A lysine projects from one strand of the target, a DUF6314 domain-containing protein from the Alteromonas/Salinimonas group, and meets glutamates of the 90-residue minibinder examined here. The structures are computed, and every effect on binding likewise comes from calculation rather than experiment.

Target sequence: MPGLKDFAGAWRLNRTIVQRNGETFVFEGAANFTWHEQRLKYKEVGLVMAPNGKKLPAERTYFWQAGSGGQIDVLFDDNRYFHSFSSLVPHAEHLCGKDDYKVDYVFRRWPIWESEWQVTGPRKDYAMRSRYEPD

Starting binder: MKTRLELKYEKAKFYYKAIKKEIKKAKKEGKKGKELAKELEEYVKIFLKPVDFTPDDEPEKLLKIFVKFLKELVKENGIKFDYKKVGLKQ

This is the structural model for those sequences.
């Protein structure tokens, strides 16, 4: 089961975002975890493709760090708390205003791993699945 | 360490630059007038999806900064752009 240091390095990243109405967006790119002192800076960069085939670059950044009890804490790029998980408890929930973000991490096929998000709110209803493979 | 506002500015600028590049390509392909406005509309809609799937407790601040960049792009290219079609306020 992976710990924080096992994520370090480069990953091929493929993502599918499916809206309630079936509309599907695809992301293809890379995720890189690089050491910044005692935490990993997570940076993903790639292309998002809309249902009509048009593409636009996209990126986002998080920080992953050791938390209490052997868990991993995930922070936004402004250092605000996002969520925590561990290999024993590979799921979390984050409430952002009226929007509910639930995640399940899947490590059964390590070093291939996935995150599965369910997002619900007054104006949001989508599922997002990301697959990471060592690069 | 960068402030929250600086990070939102950088994110808005990143997408503005990406969209500006796509509009430049569309113009080289001969698109103008309504066709060019439609191209911009479609790319703005794509940009709004990364904003949508990333939790942000202040998405309005990001969008306000982006709209300032978008107005500049619209003016520079003589585009008649309908902000309401993409859910933005001018």
């Amino acid at each position: 089961m992976p710990g924080l240091k096992d994520f370090a390095g480069a990953w091929r990243l493929n993502r599918t975002i499916v809206q309630r109405n079936g509309e599907t967006f695809v992301f293809e790119g890379a995720a890189n975890f690089t050491w910044h002192e005692q935490r990993l800076k997570y940076k993903e960069v790639g292309l998002v493709m809309a249902p009509n085939g048009k593409k636009l670059p996209a990126e986002r950044t998080y920080f992953w760090q050791a938390g209490s009890g052997g868990q991993i804490d995930v922070l936004f790029d402004d250092n605000r708390y996002f969520h925590s998980f561990s290999s024993l408890v590979p799921h979390a929930e984050h409430l952002c205003g009226k929007d509910d973000y639930k995640v399940d991490y899947v490590f059964r096929r390590w070093p291939i791993w996935e995150s599965e998000w369910q997002v619900t709110g007054p104006r949001k209803d989508y599922a997002m699945r990301s697959r990471y493979e060592p690069d | 360490m960068k402030t929250r506002l600086e990070l939102k500015y950088e994110k808005a600028k990143f997408y503005y630059k990406a969209i500006k590049k796509e509009i430049k390509k569309a113009k080289k392909e001969g698109k103008k007038g309504k066709e060019l406005a439609k191209e911009l509309e479609e790319y703005v809609k794509i940009f709004l999806k990364p904003v949508d799937f990333t939790p942000d407790d202040e998405p309005e601040k990001l969008l306000k900064i982006f709209v300032k960049f978008l107005k500049e792009l619209v003016k520079e290219n003589g585009i008649k752009f309908d902000y309401k079609k993409v859910g933005l306020k001018q």

That lysine, target K54, pairs with E39 and E42 on the binder's second helix. The first helix lies along target L56 to E59 and reaches the acidic loop at D77 and D78, while binder F53 and P55 rest among target aromatic residues. Each variant is built on, and compared with, the best design so far, called the incumbent.

## Variant 1

R4->D + F53->Y is predicted to render the binder neither more nor less potent, so the starting design stays. In the first helix, D4 replaces a like-charge encounter with target R80 by a salt bridge, but sits near the negative target D78, and the effects may cancel. In the second helix, Y53 keeps the contacts of F53 with target Y126 and M128 and adds I17.

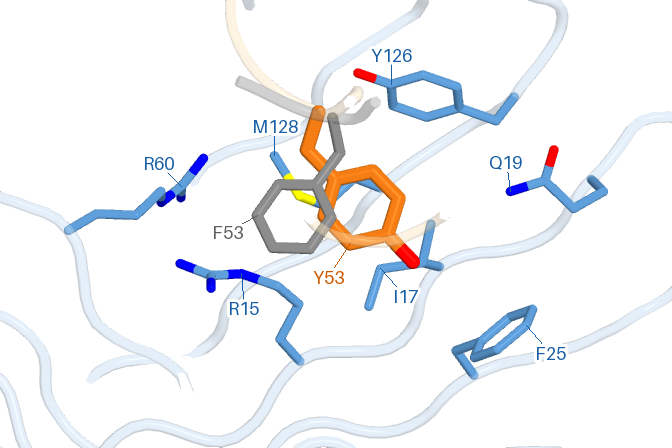
F53->Y is shown with the old side chain in gray, the new one in orange, and target residues including I17, Y126 and M128 in blue. These views use one predicted model apiece and draw its polar contacts as dashes; a bond that most other predictions lack is treated as absent in the text.

## Variant 2

After R4->I + D56->P, the modelled binder holds the target about as tightly as the incumbent does, and neither edit is kept. I4 leaves target R80 and leans against D78, while loop position 56 only grazes the target in either form. Any relief of repulsion may be offset as binder Y43 loses target L56 and binder P55 loses target C96.

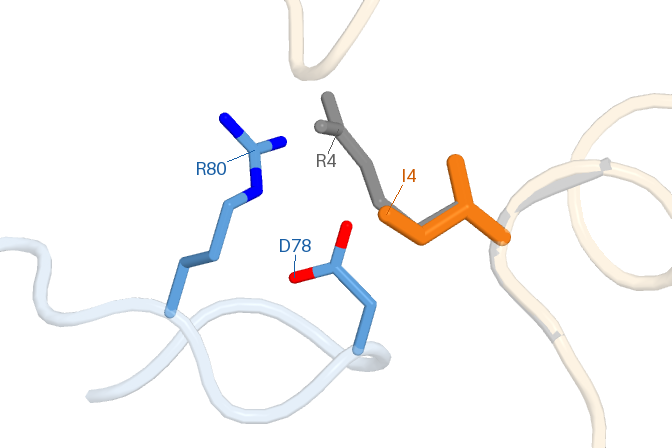
R4->I is shown beside target D78 and R80.

## Variant 3

In a word, the prediction for R4->D + A18->I is worse. D4 again lies near target D78, this time without bridging to R80. In the first helix, I18 touches target P57 as alanine did, but nearby F14 loses target A58 and E59, and binder E42 loses its salt bridge to target K54. The branched side chain may prop the helix away from the strand.

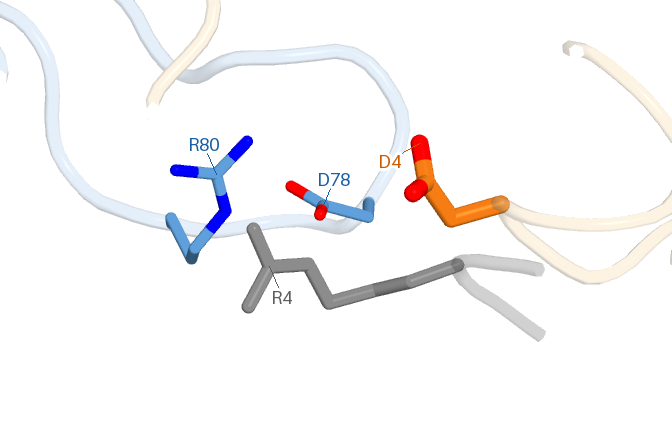
R4->D is shown beside target D78 and R80.

## Variant 4

Per the model, L7->F + F14->Y probably leaves affinity unchanged, and the incumbent stands. Both first-helix positions keep their target partners: D77 and D78 for residue 7, and P57, A58 and E59 for residue 14. These surfaces appear to tolerate the larger side chains, although new contacts elsewhere with target F25, V48 and L56 bring no evident benefit.

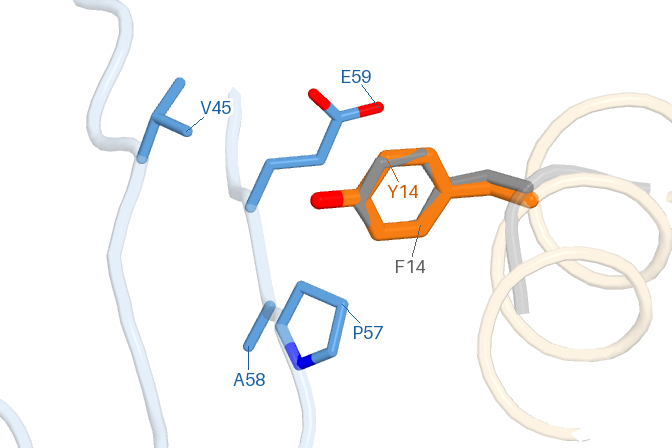
F14->Y is shown with target P57, A58 and E59.

## Variant 5

E42->K + Y43->Q is predicted to render the binder far less potent. In the incumbent's second helix, E42 forms a salt bridge with target K54, and Y43 covers target K54 and L56. The variant cannot be placed reliably, so its contacts are unknown. Setting lysine against lysine while removing an aromatic surface plausibly undermines this patch.

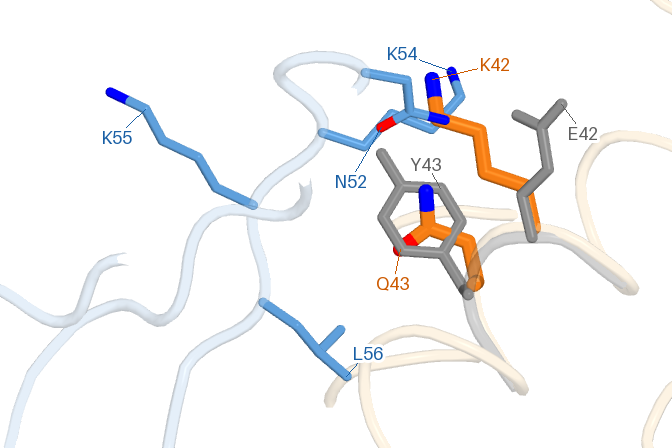
E42->K + Y43->Q is laid onto the earlier design's pose, beside target N52, K54, K55 and L56.

## Variant 6

After I46->V + D57->E, the binder is expected to hold the target more tightly, and both edits pass into a new incumbent. The smaller V46, in the second helix, retains target A50 and L56 but releases K54. In the loop, E57 stays against target C96 without the aspartate's salt bridge to R80. Binder F53 gains target F25, which may help, but the contacts do not clearly explain the improvement.

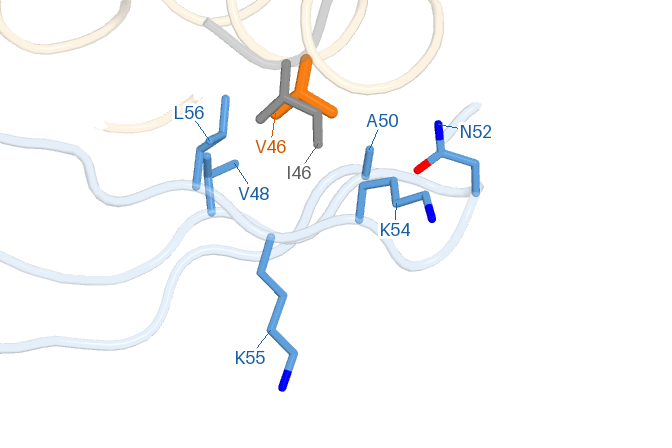
I46->V is shown with target A50, K54 and L56.

## Variant 7

The computed verdict on E39->R + E57->K is, in a word, worse. Binder position 39 exchanges its salt bridge with target K54 for a like-charge approach, while K57 still touches target C96. Repulsion at K54 is the simplest reading, although the two charge reversals cannot be separated.

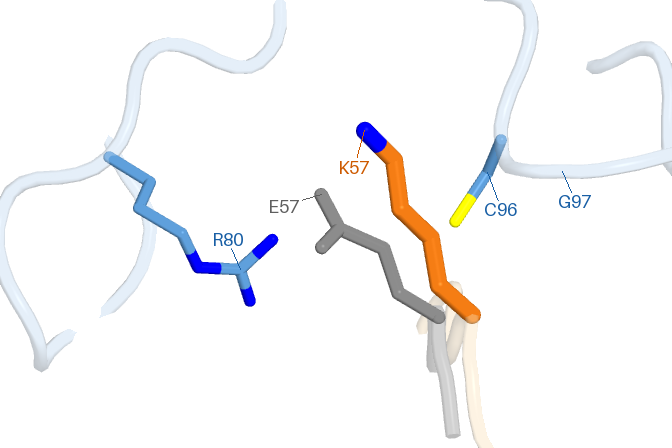
E57->K is shown with target R80, C96 and G97.

## Variant 8

According to the model, E42->N + T54->I probably lowers affinity. N42 remains against target K54 but offers it no complementary charge. Loop residue T54 lightly brushes target R60, Y101, K124 and Y126, whereas isoleucine brushes only Y101 and K124, and neighbouring P55 loses target C96. Either the lost charge or a disturbed loop could be responsible.

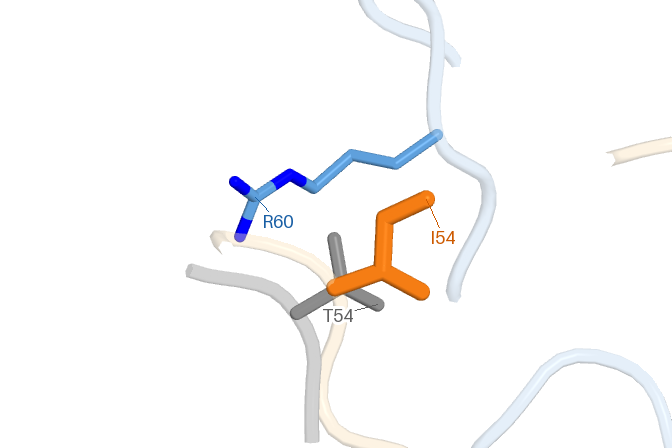
T54->I is shown beside target R60.

## Variant 9

A18->W + V51->D renders the binder far less potent in the prediction. Beyond target P57, W18 reaches L47 and L56 and hydrogen-bonds to the K55 backbone. However, binder F14 loses target E59 and binder I19 loses target L56, suggesting that the indole displaces its neighbours. In the second helix, V51 only skims target K124, whereas D51 sets a carboxylate against target F25, probably a poor setting for a charge.

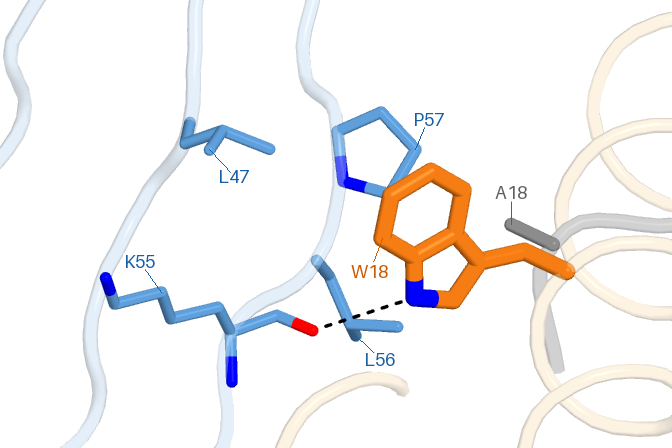
A18->W is shown with target L47, K55, L56 and P57.

## Variant 10

After Y43->S + P55->L, the modelled binder holds the target far more loosely than the incumbent does. S43 hydrogen-bonds to target K54 but gives up the ring's cover of K54 and L56. L55 keeps target F76, F82 and Y101 and trades C96 for Y62. The binder shifts, and new salt bridges to target D77 and K54 apparently fail to compensate for lost aromatic packing, lost proline rigidity, or both.

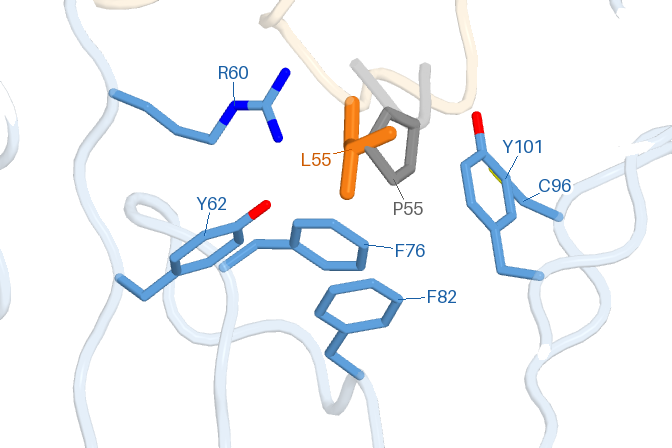
P55->L is shown among target Y62, F76, F82, C96 and Y101.

## Variant 11

One word sums up the prediction for A18->Q + F53->Y: worse. Q18 touches only target P57, as alanine does. Y53 keeps target I17 and Y126 but exchanges F25 for M128. Losing F25 may matter, though this is also another unfavourable variant with a larger residue at binder position 18.

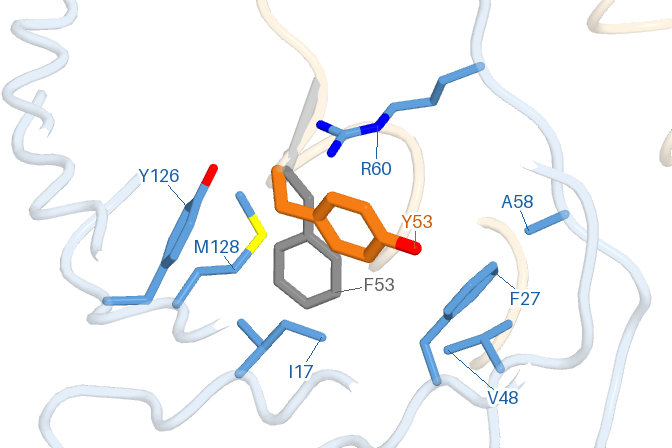
F53->Y is shown with target I17, R60, Y126 and M128.

## Variant 12

Per the model, F14->L + E39->Q probably reduces affinity. L14 retains target P57 and E59 but no longer spans A58. Q39 keeps a hydrogen bond to target K54 in place of the salt bridge. Each edit thus leaves a reduced version of an existing interaction, and either could account for the decline.

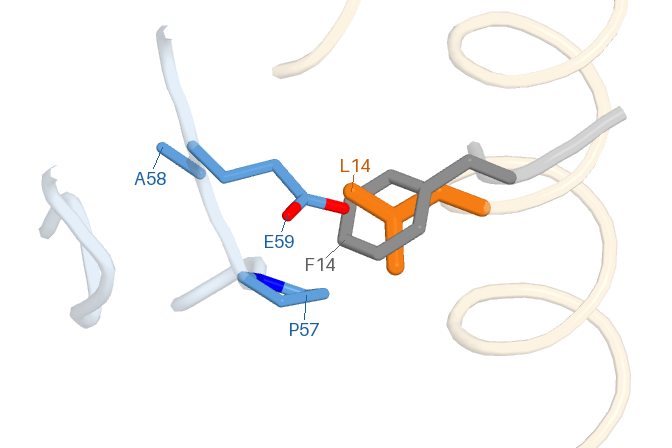
F14->L is shown with target P57, A58 and E59.

## Variant 13

E42->I + F53->Y is computed to render the binder far less potent. I42 puts a hydrocarbon against the polar target residues N52 and K54, where glutamate complemented the lysine. Y53 again loses target F25, while adding a backbone hydrogen bond to R60. Every variant lacking E42 has fared worse, which suggests that its charge matters, although none changes it alone.

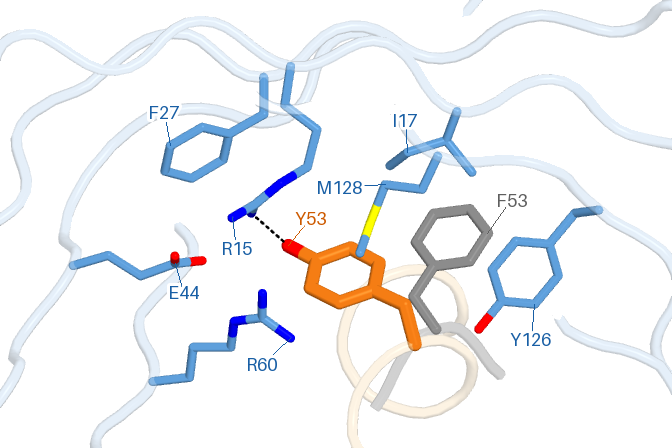
F53->Y is shown with target I17, F27, R60 and Y126.

## Variant 14

After L7->R + I19->V, the binder is predicted to hold the target more loosely than the incumbent does. R7 keeps the leucine's contacts with target D77 and D78, adding a salt bridge to D77 and a hydrogen bond to its backbone. V19, in the first helix, still meets target L56. The contacts do not explain the loss; desolvating arginine or thinning the packing at L56 might.

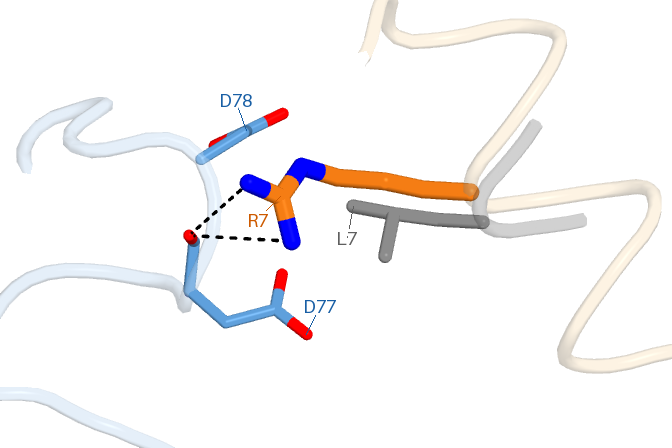
L7->R is shown beside target D77 and D78.

## Variant 15

In a word, the computed outcome of M1->G + F47->Y is better, and this variant becomes the incumbent. Glycine drops the N-terminal methionine's contacts with target D78 and N79. In the second helix, F47 scarcely reaches target L56, whereas Y47 rests on it and hydrogen-bonds to the P57 backbone. Binder D52 and F53 lose backbone hydrogen bonds to target K124 and Y126, so the gain accompanies a wider adjustment and cannot be assigned to either edit.

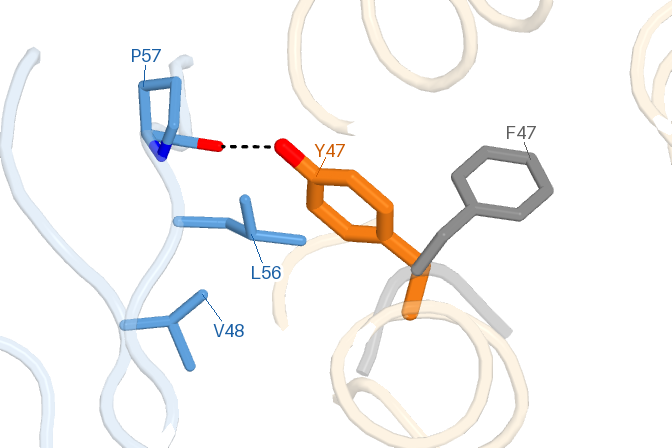
F47->Y is shown with target V48, L56 and P57.

## Variant 16

Per the model, Y47->F + P50->N probably boosts affinity, and both edits are kept. Restoring F47 surrenders the hydrogen bond to target P57 and most of the contact with L56, so neither appears essential. N50 settles against target V48, where proline had no stable partner. The binder repositions, with R4 gaining a salt bridge to target D78. Removing a proline from the second helix may permit this fit, but that edit is not tested alone.

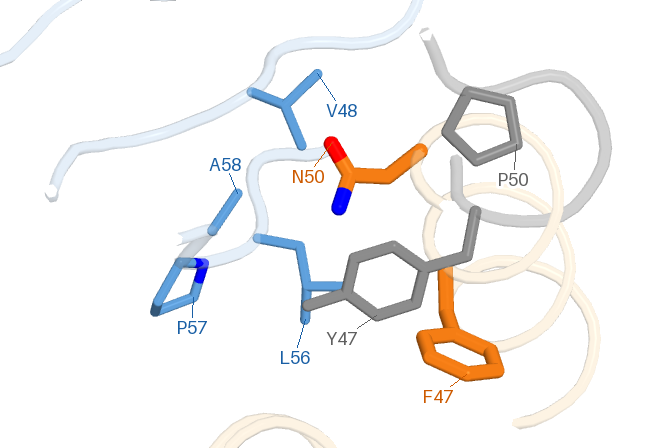
Y47->F + P50->N is shown with target V48, L56, P57 and A58.

## What the target favours

Variant 16 is the best design overall. It carries M1->G + I46->V + P50->N + D57->E and is predicted to bind far better than the starting design, with a confidently modelled interface.

Final binder: GKTRLELKYEKAKFYYKAIKKEIKKAKKEGKKGKELAKELEEYVKVFLKNVDFTPDEEPEKLLKIFVKFLKELVKENGIKFDYKKVGLKQ

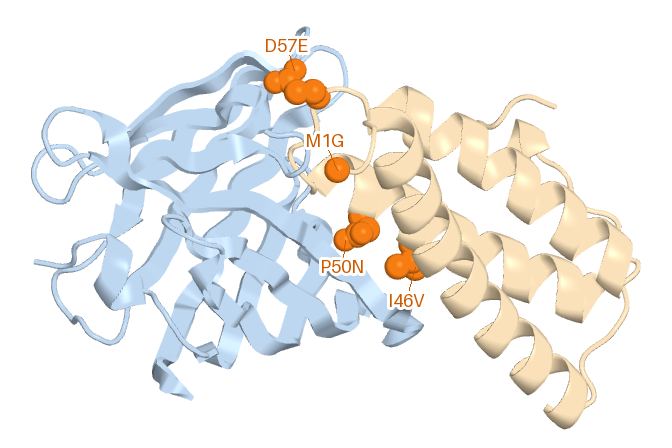
The final complex is shown with the target in pale blue, the binder in pale orange, and side chains that differ from the start as orange spheres.

Because edits come in pairs, preferences at single positions remain inferences. The predictions favour surrounding target K54 with acidic side chains at binder positions 39 and 42 and an aromatic ring at 43. Along target L56 to E59, they favour an aromatic residue at binder position 14, a small one at 18, and aliphatic ones at 19 and 46.

Further along the binder, the favoured arrangement has N50 on target V48, F53 against target I17, F25 and Y126, and P55 against target F82, Y101 and M128. Binder E57 hydrogen-bonds to target H94, while binder R4, K11 and E58 pair with target D78, D77 and R80, respectively.

The predictions disfavour neutralising or reversing the charges facing target K54, enlarging binder position 18, and replacing binder Y43 and P55 together. An added salt bridge or hydrogen bond is not by itself a sign of tighter predicted binding, particularly when existing packing is lost.